The target is a glutaredoxin from Gammaproteobacteria, a small redox protein. The site in question is a patch of loops and neighbouring helices, faced by the strands of a 69-residue minibinder.

Target sequence: MKKVTIYSTRICPYCVRAKNFFDKKEIPYEDIMVDQDPEQLQTMMEKSQRQSVPQIFIGDYHVGGFDDLIEHDMDGKLEDLLKD

Starting binder: GRVYYLDPGPNEKDENGNPVRMALLPDKKNDRYYLLKLKRDGSMKIVPITKEEFERLLKENEDEFEELQ

In silico complex, binder last:
Amino acid sequence: MKKVTIYSTRICPYCVRAKNFFDKKEIPYEDIMVDQDPEQLQTMMEKSQRQSVPQIFIGDYHVGGFDDLIEHDMDGKLEDLLKD
Amino acid sequence: GRVYYLDPGPNEKDENGNPVRMALLPDKKNDRYYLLKLKRDGSMKIVPITKEEFERLLKENEDEFEELQ
């Protein structure tokens, strides 16, 4: 299964919702809390071309933020993205 | 690193007049500084700022920030 990465902060409600989404599906993820590791903010902005959290990746694929995650799930795209 | 969180203050409003939670985030090792703003939808916008602006904002709000480790 591809690695899920979430760039987040501790106070971001959409970041909490994104983590809860993967927790409920029992999908493991790496949580990169950019408020605890500011060097990762620059990495996130370069990889995603976005200036916001959350930013969600499945392997090298940029899903986007929480709304994008939900749209991908509703469209039935997540299972194929997670497949090795 | 240290993060300075500000619960919504009366002087930080969005375009609709709603209070905005914000944080000041220093990356001193790389000489980068950020202002984080909580948006209405629940995401946070990241605004790169200068060191001078970071220090000005920190000083202007010094009694209202909560420092988190």
């Amino acid at each position: 299964m591809k690695k899920v990465t979430i760039y987040s902060t501790r106070i971001c409600p959409y970041c909490v919702r994104a983590k809860n989404f993967f927790d409920k599906k029992e999908i493991p993820y790496e949580d990169i809390m950019v408020d605890q590791d500011p060097e990762q903010l620059q990495t996130m902005m370069e990889k995603s071309q976005r200036q916001s959290v959350p930013q969600i990746f499945i392997g090298d694929y940029h899903v986007g933020g929480f709304d994008d995650l939900i749209e991908h799930d509703m469209d039935g795209k997540l299972e194929d993205l997670l497949k090795d | 690193g240290r993060v300075y969180y500000l619960d919504p203050g009366p002087n930080e409003k969005d375009e609709n007049g709603n209070p905005v939670r914000m944080a000041l985030l220093p990356d001193k090792k790389n000489d980068r500084y950020y202002l984080l703003k909580l948006k209405r939808d629940g995401s946070m916008k990241i605004v790169p700022i200068t060191k001078e602006e970071f220090e000005r904002l920190l000083k202007e709000n010094e009694d209202e920030f909560e420092e988190l480790q």

All structures and outcomes here are computed, and none has been tested experimentally. Each variant edits the baseline, the best binder so far, and its edits carry forward only where stated.

How would you characterise the effect of L36V+D41E+K45T+L68M on binding? Binder Leu36 grazes target Thr9, and Lys45 grazes target Gln51 and Ser52. Binder Asp41 and Leu68 rest against target Tyr14 and Arg10, respectively.

Prediction: Strongly unfavourable. Binder Val36 makes no lasting contact and binder Met44 loses target Ile11, while the other edited positions keep their packing and light contacts. Shortening residue 36 may leave a gap, though no edit is isolated.

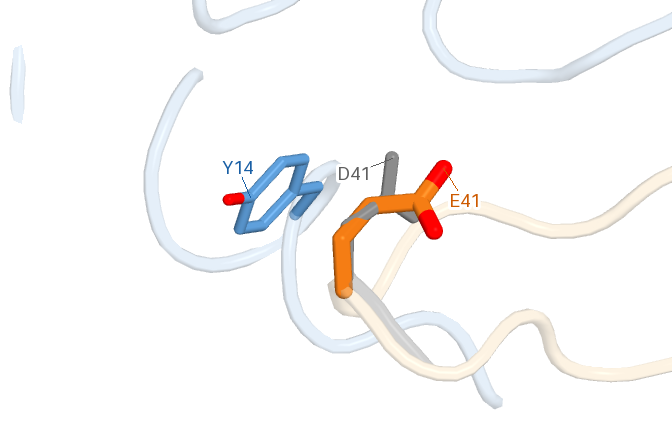
D41E beside target Tyr14, with the old side chain gray, the new one orange and the target's residues blue. These views use one predicted model apiece and draw its polar contacts as dashes; the text follows the consensus of the predictions, so the two can differ.

Does L25M+K29A+N30R+I46N render the binder less effective? Binder Leu25 covers target Asp35, Pro38 and Leu41, and binder Lys29 and Asn30 brush target Glu39. Binder Ile46 lies against target Leu41, Gln51 and Ser52.

Prediction: Yes, far less effective. No reliable bound arrangement emerges. A polar asparagine may be a poor partner for the hydrophobic target Leu41.

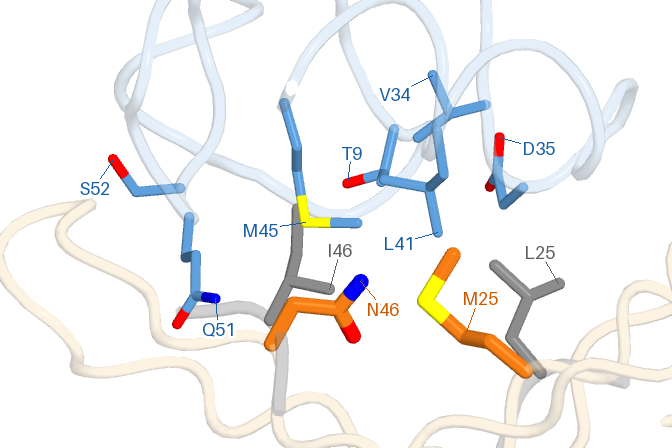
L25M+I46N laid onto the baseline's pose, near target Asp35, Leu41 and Gln51.

Is V3I+D41L+M44R+I46L better, worse or a tie? Besides binder Asp41 and Ile46, it replaces Val3, which meets target Asp35, and binder Met44, which nestles among target Thr9, Ile11, Cys12 and Val53.

Prediction: Much worse. The binder's placement becomes uncertain. One plausible cause is arginine's charge entering a largely nonpolar pocket.

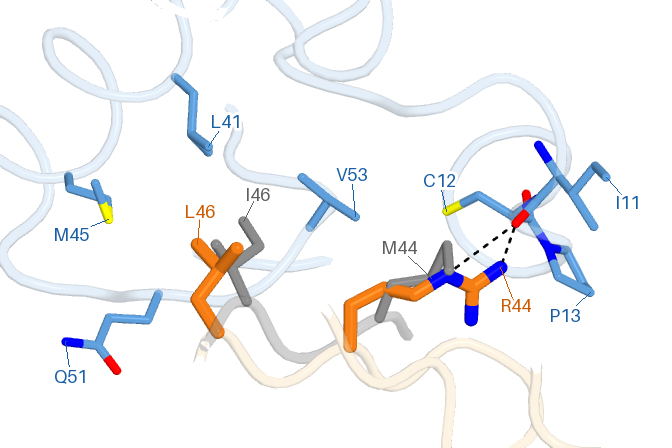
M44R+I46L among target Ile11, Cys12, Leu41 and Val53.

What does R32D+Y34A+D41E+L68H do to target engagement? Binder Arg32 touches target Gln42, and binder Tyr34 covers target Leu41 and Met45. The other two positions meet target Tyr14 and Arg10.

Prediction: Probably much weaker engagement. The complex is too uncertain to assign contacts. Removing the tyrosine ring may uncover the hydrophobic side of the target helix.

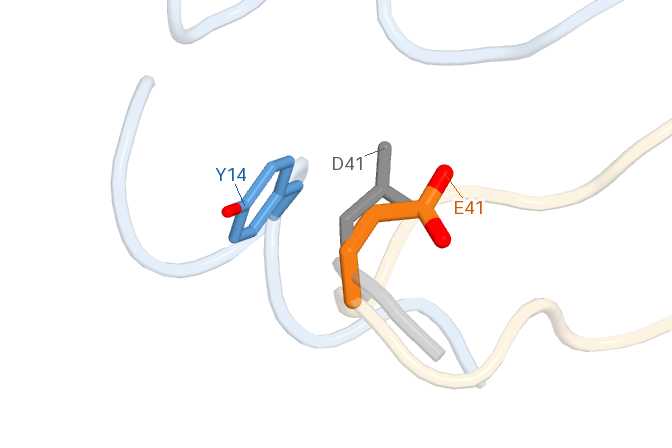
D41E next to target Tyr14.

Would you expect N30K+Y34M+D41M+M44Q to help? The old residues adjoin, in order, target Glu39, the Leu41 and Met45 pair, Tyr14, and the pocket around Cys12.

Prediction: No, it should greatly hinder engagement. The binder finds no convincing position. Glutamine approaches methionine in size, so its polarity may be a problem in that pocket, although the other edits could contribute.

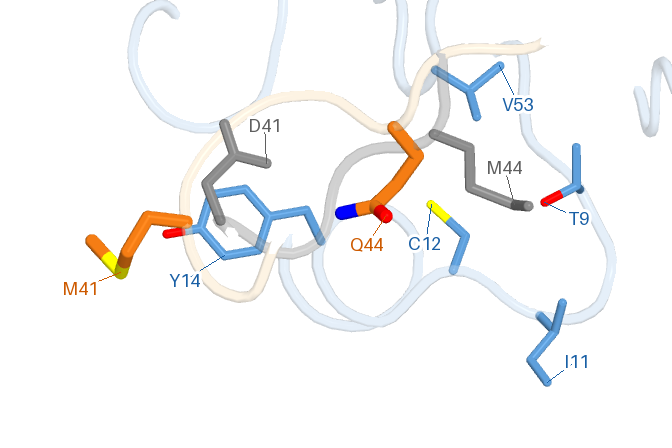
M44Q+D41M with target Ile11, Cys12, Tyr14 and Val53.

Binder Tyr5 leans on target Ile11 and hydrogen-bonds to target Asp35. Claim: Y5V binds better than the baseline. Agree or disagree?

Prediction: Disagree; it is about equal. Valine keeps the packing but lacks the hydrogen bond. Binder Arg21 gains a bond to the backbone of target Ile11, and binder Met44 loses target Thr9. The tyrosine's bond seems dispensable, or else compensated.

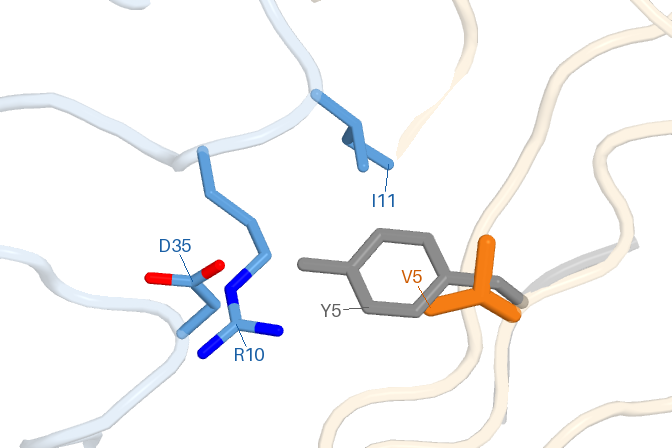
Y5V near target Arg10, Ile11 and Asp35.

How would you describe the effect of L25V+D27E+K29M+M44Y? Binder Leu25 and Asp27 both meet target Pro38, binder Asp27 and Lys29 adjoin target Glu39, and binder Met44 occupies the pocket around target Cys12.

Prediction: Unfavourable; binding suffers badly. No dependable pose results. A rigid tyrosine ring may not fit where flexible methionine does, and valine may cover less of the target helix.

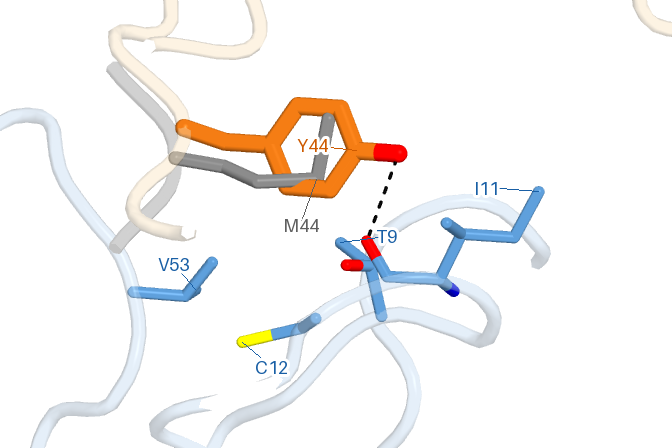
M44Y among target Thr9, Ile11, Cys12 and Val53.

Does L25E+L36F+M44A+L68D make the binder less effective? The three binder leucines meet, in order, the target's Asp35 region, Thr9 (faintly) and Arg10, while the methionine sits by target Cys12.

Prediction: Yes, by a wide margin. How the chains meet is left unresolved. Alanine would leave the pocket mostly empty, and glutamate could repel target Asp35, but the four effects cannot be separated.

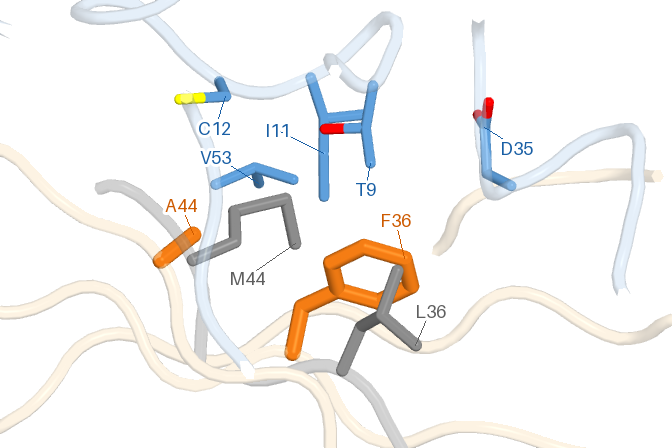
M44A+L36F with target Thr9, Ile11, Cys12, Asp35 and Val53.

Which tag suits E12A+A23L+L36F+D41E: better, worse or tie? Binder Glu12 and Ala23 have no consistent partner, and Leu36 skims target Thr9. Binder Asp41 contacts target Tyr14, close to the like charge of target Asp67.

Prediction: Better, and all four edits enter the baseline. Binder Leu23 reaches target Ile11 and Asp35, and binder Phe36 contacts target Thr9, Val34 and Leu41. Binder Glu41 holds target Tyr14 without the close like charge, while binder Ala12 stays uninvolved.

Elsewhere, binder Arg21 bonds to the backbone of target Ile11, and binder Asp27 is no longer close to target Glu39. Binder Met44 loses target Thr9, and binder Gln69 its bond to target Arg10. The larger hydrophobic side chains probably fill spare room, though the credit belongs to the set.

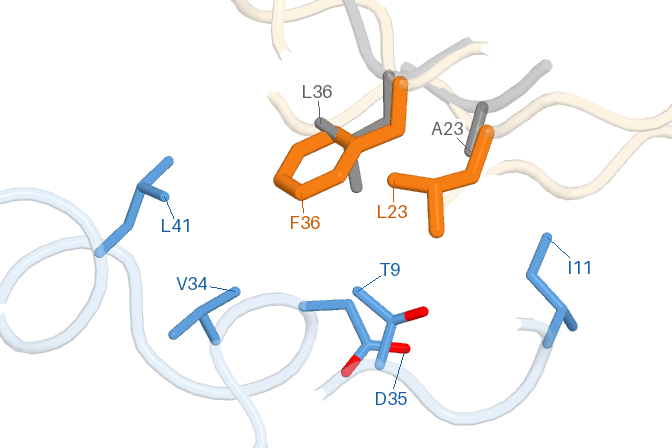
L36F+A23L facing target Thr9, Ile11, Val34, Asp35 and Leu41.

What is the consequence of I46A for engagement? Binder Ile46 contacts target Leu41, Gln51 and Ser52, pairing backbones with Gln51.

Prediction: Probably weaker engagement. Alanine keeps the backbone bond and target Leu41 but loses the other packing. Binder Met44 slips from target Val53, although binder Lys45 settles against target Gln51. Isoleucine's bulk appears to add something that backbone pairing cannot supply.

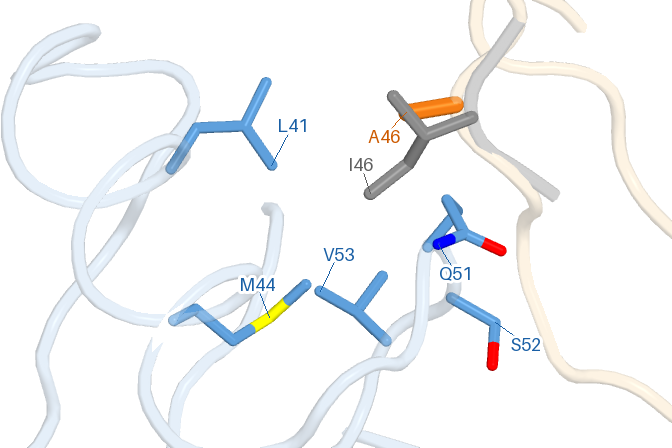
I46A beside target Leu41, Gln51, Ser52 and Val53.

Should N30H help the binder engage? Binder Asn30 lies in a loop and now has no stable contact with the target.

Prediction: No, engagement seems unaffected. Histidine only brushes target Glu39, probably too lightly to matter.

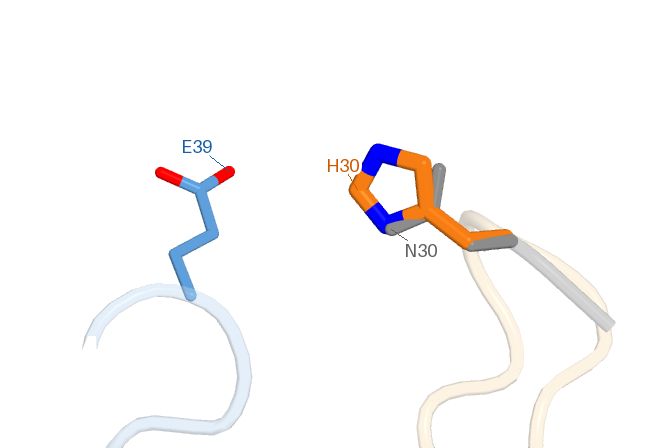
N30H near target Glu39.

Gly1, at the binder's amino terminus, makes no regular target contact. Claim: G1S binds better than the baseline. Agree or disagree?

Prediction: Agree, it binds better, and Ser1 joins the baseline. Serine has no regular partner either, so the contacts do not explain the gain.

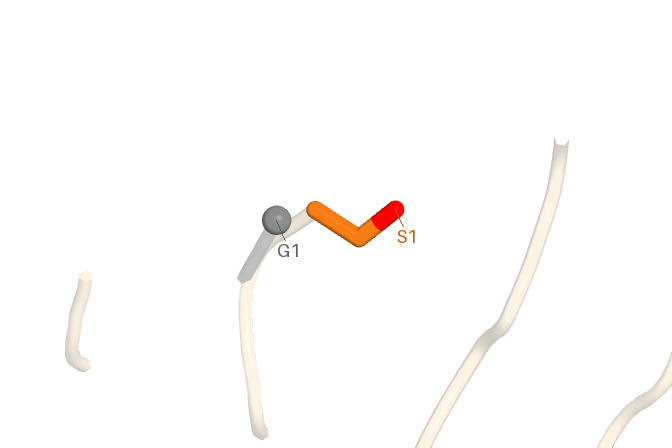
G1S, with no target residue close enough to draw.

What effect does D27L+G42M+S43Y+K45T have on binding? Binder Asp27 touches target Pro38, and binder Gly42 pairs backbones with target Tyr14. Binder Ser43 grazes target Tyr14, Val53 and Pro54, as binder Lys45 does target Gln51 and Ser52.

Prediction: A highly unfavourable one. The binder cannot be placed with confidence. Adding a side chain at the glycine may obstruct the close approach of the backbones, though this edit is not tested alone.

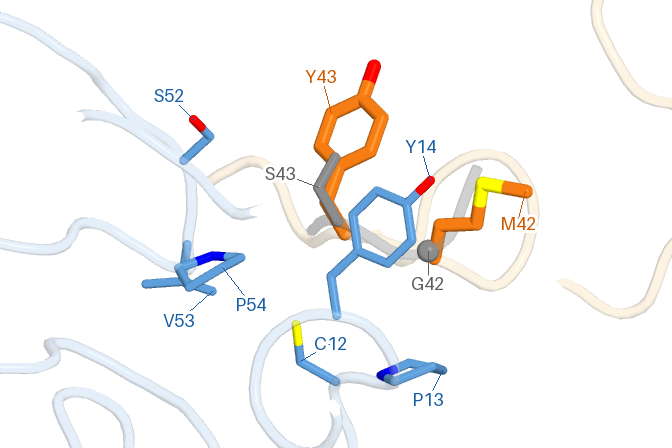
G42M+S43Y near target Pro13, Tyr14, Val53 and Pro54.

Does V3S+P10S+L23V+L25I leave the binder less effective? Binder Val3 skims target Asp35, and binder Pro10 has no lasting partner. Binder Leu23 now spans target Thr9, Ile11 and Asp35, and binder Leu25 meets target Asp35 and Pro38.

Prediction: Yes, much less effective. Binder Ser3 bonds to the backbone of target Asp35, but binder Val23 retains only target Ile11, and Ile25 only target Asp35. Binder Met44 regains target Thr9, yet binder Arg21 leaves target Ile11 and binder Glu41 loses its bond to target Tyr14. Side chains that branch near the backbone may lack leucine's reach.

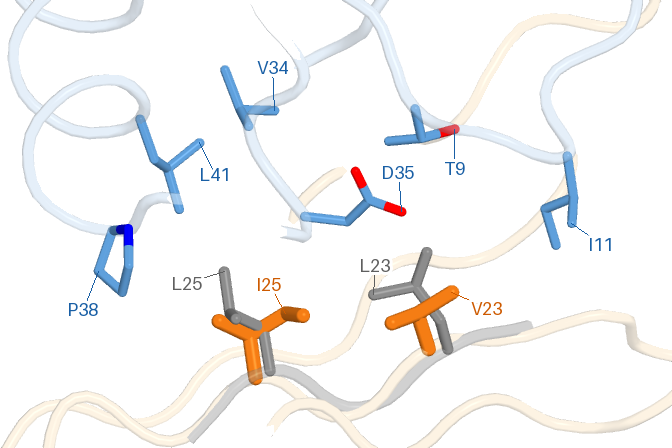
L25I+L23V with target Thr9, Ile11, Asp35 and Pro38.

Better, worse or tie for Y5E+E41V+S43F+M44L? Binder Tyr5 contacts target Arg10, Ile11 and Asp35. Binder Glu41 and Ser43 adjoin target Tyr14, and binder Met44 touches target Ile11, Cys12 and Val53.

Prediction: Far worse. Binder Phe43 gains packing with target Tyr14 and Ser52, but binder Glu5 scarcely reaches target Ile11, and binder Val41 lacks the bond to target Tyr14. Binder Leu44 keeps its backbone bond to target Val53 but loses the packing there. These scattered losses probably add up, and target Asp35 may repel the new glutamate.

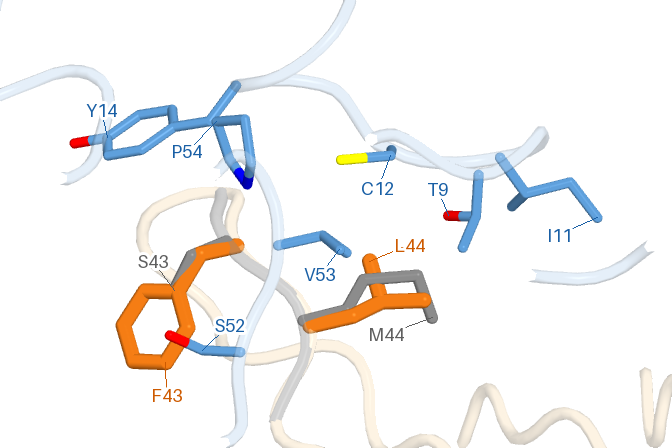
M44L+S43F among target Ile11, Cys12, Tyr14, Ser52 and Val53.

What follows for engagement from Y5W? Binder Tyr5 lies across target Arg10 and Ile11, hydrogen-bonding to target Asp35.

Prediction: Probably weaker engagement. Tryptophan touches only target Ile11. Binder Arg21 loses that same residue and binder Glu41 its bond to target Tyr14, though binder Met44 regains target Thr9. Since valine gives up the tyrosine's hydrogen bond harmlessly on an earlier baseline, bulk that disturbs neighbours is the likelier cause.

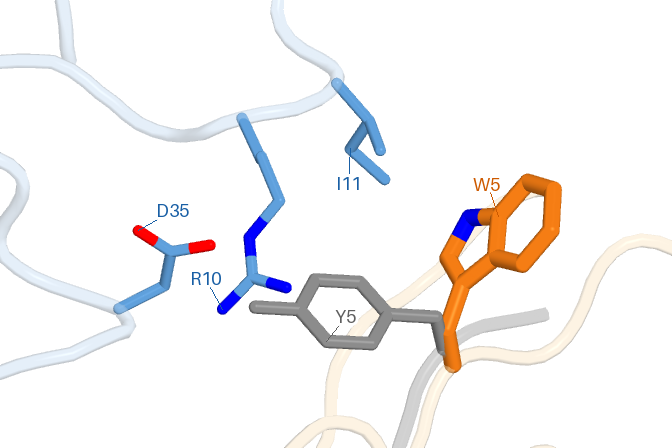
Y5W beside target Arg10, Ile11 and Asp35.

Would you expect N30H to help now that the baseline carries Ser1? Binder Asn30 still lacks a consistent partner.

Prediction: No, engagement looks about the same. Histidine finds no steady partner either, suggesting that this loop position is peripheral.

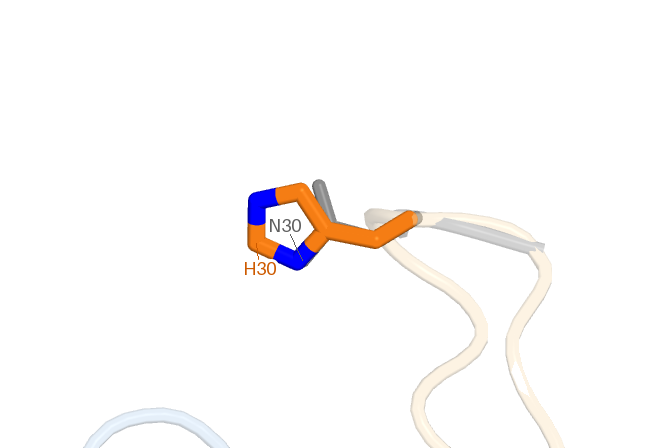
N30H, with no target residue near enough to show.

Binder Lys45 lightly touches target Gln51 and Ser52. Claim: K45R improves on the baseline. Agree or disagree?

Prediction: Disagree; it binds worse. Arginine preserves both the charge and the faint contacts, which leaves the decline unexplained.

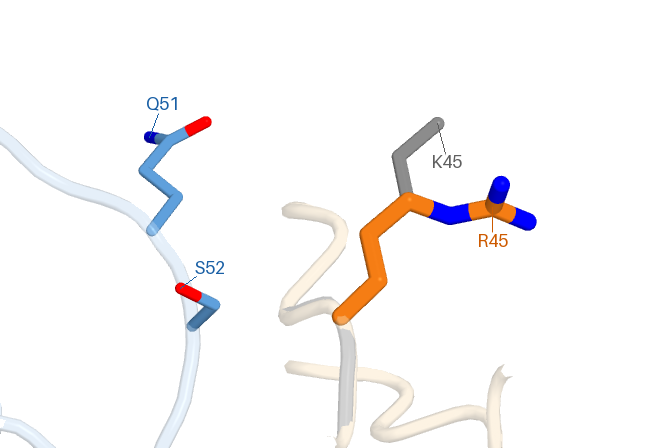
K45R next to target Gln51 and Ser52.

How would you characterise R21I+F36D+L38Y+I46W? Binder Arg21 holds target Ile11, and binder Leu38 rests on target Pro13. Binder Phe36 and Ile46 share target Leu41, the former also reaching target Thr9 and Val34.

Prediction: Unfavourable; binding suffers greatly. No trustworthy complex emerges. Aspartate would put a charge against a hydrophobic patch, and the two new aromatic side chains may crowd the interface.

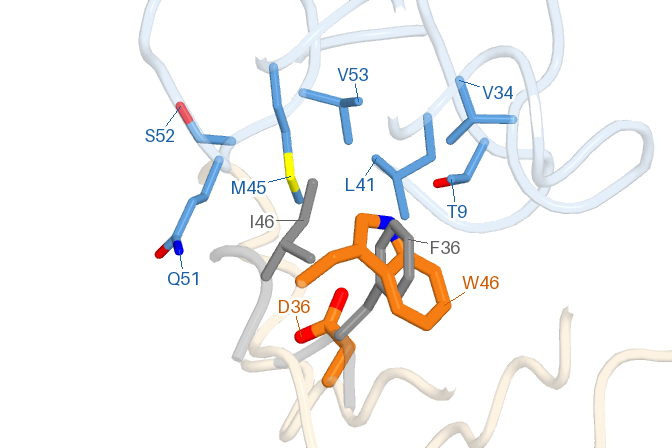
I46W+F36D near target Thr9, Val34, Leu41 and Gln51.

The best design overall carries G1S+E12A+A23L+L36F+D41E. It is predicted to bind far better than the start, with a confidently modelled interface.

Final binder: SRVYYLDPGPNAKDENGNPVRMLLLPDKKNDRYYLFKLKREGSMKIVPITKEEFERLLKENEDEFEELQ

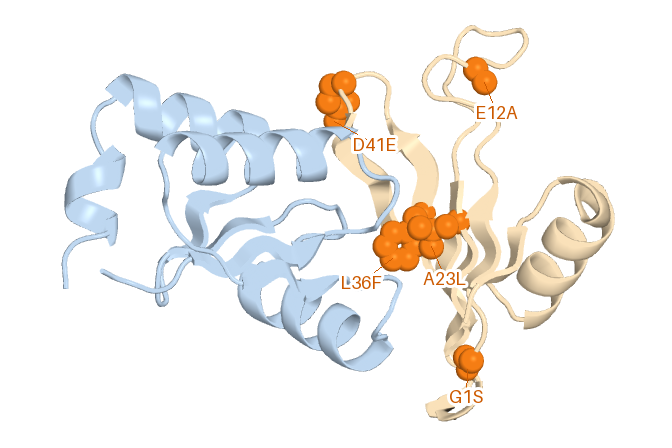
The whole final complex, with the target pale blue, the binder pale orange and side chains that differ from the start as orange spheres.

What does this target want from a binder? The predictions favour a strand whose backbone bonds, at binder Gly42, Met44 and Ile46, to target Tyr14, Val53 and Gln51. Its preferred residues appear to be glycine at 42, flexible nonpolar methionine at 44 and isoleucine at 46, though only the last is tested alone.

Alongside, they favour ample hydrophobic cover, with binder Leu23, Leu25, Tyr34 and Phe36 spread over target Ile11, Val34, Pro38, Leu41 and Met45. At the rim, binder Arg21 and Tyr5 hold target Ile11, while binder Leu38 and Glu41 meet target Pro13 and Tyr14. Binder Ser1 is favoured for no visible reason.

Single edits argue against tryptophan at binder position 5, arginine at 45 and alanine at 46. Combined edits argue, less directly, against shortening 23, 34 or 36, enlarging 42, replacing the methionine at 44, and placing charged or polar side chains against the target's hydrophobic patches.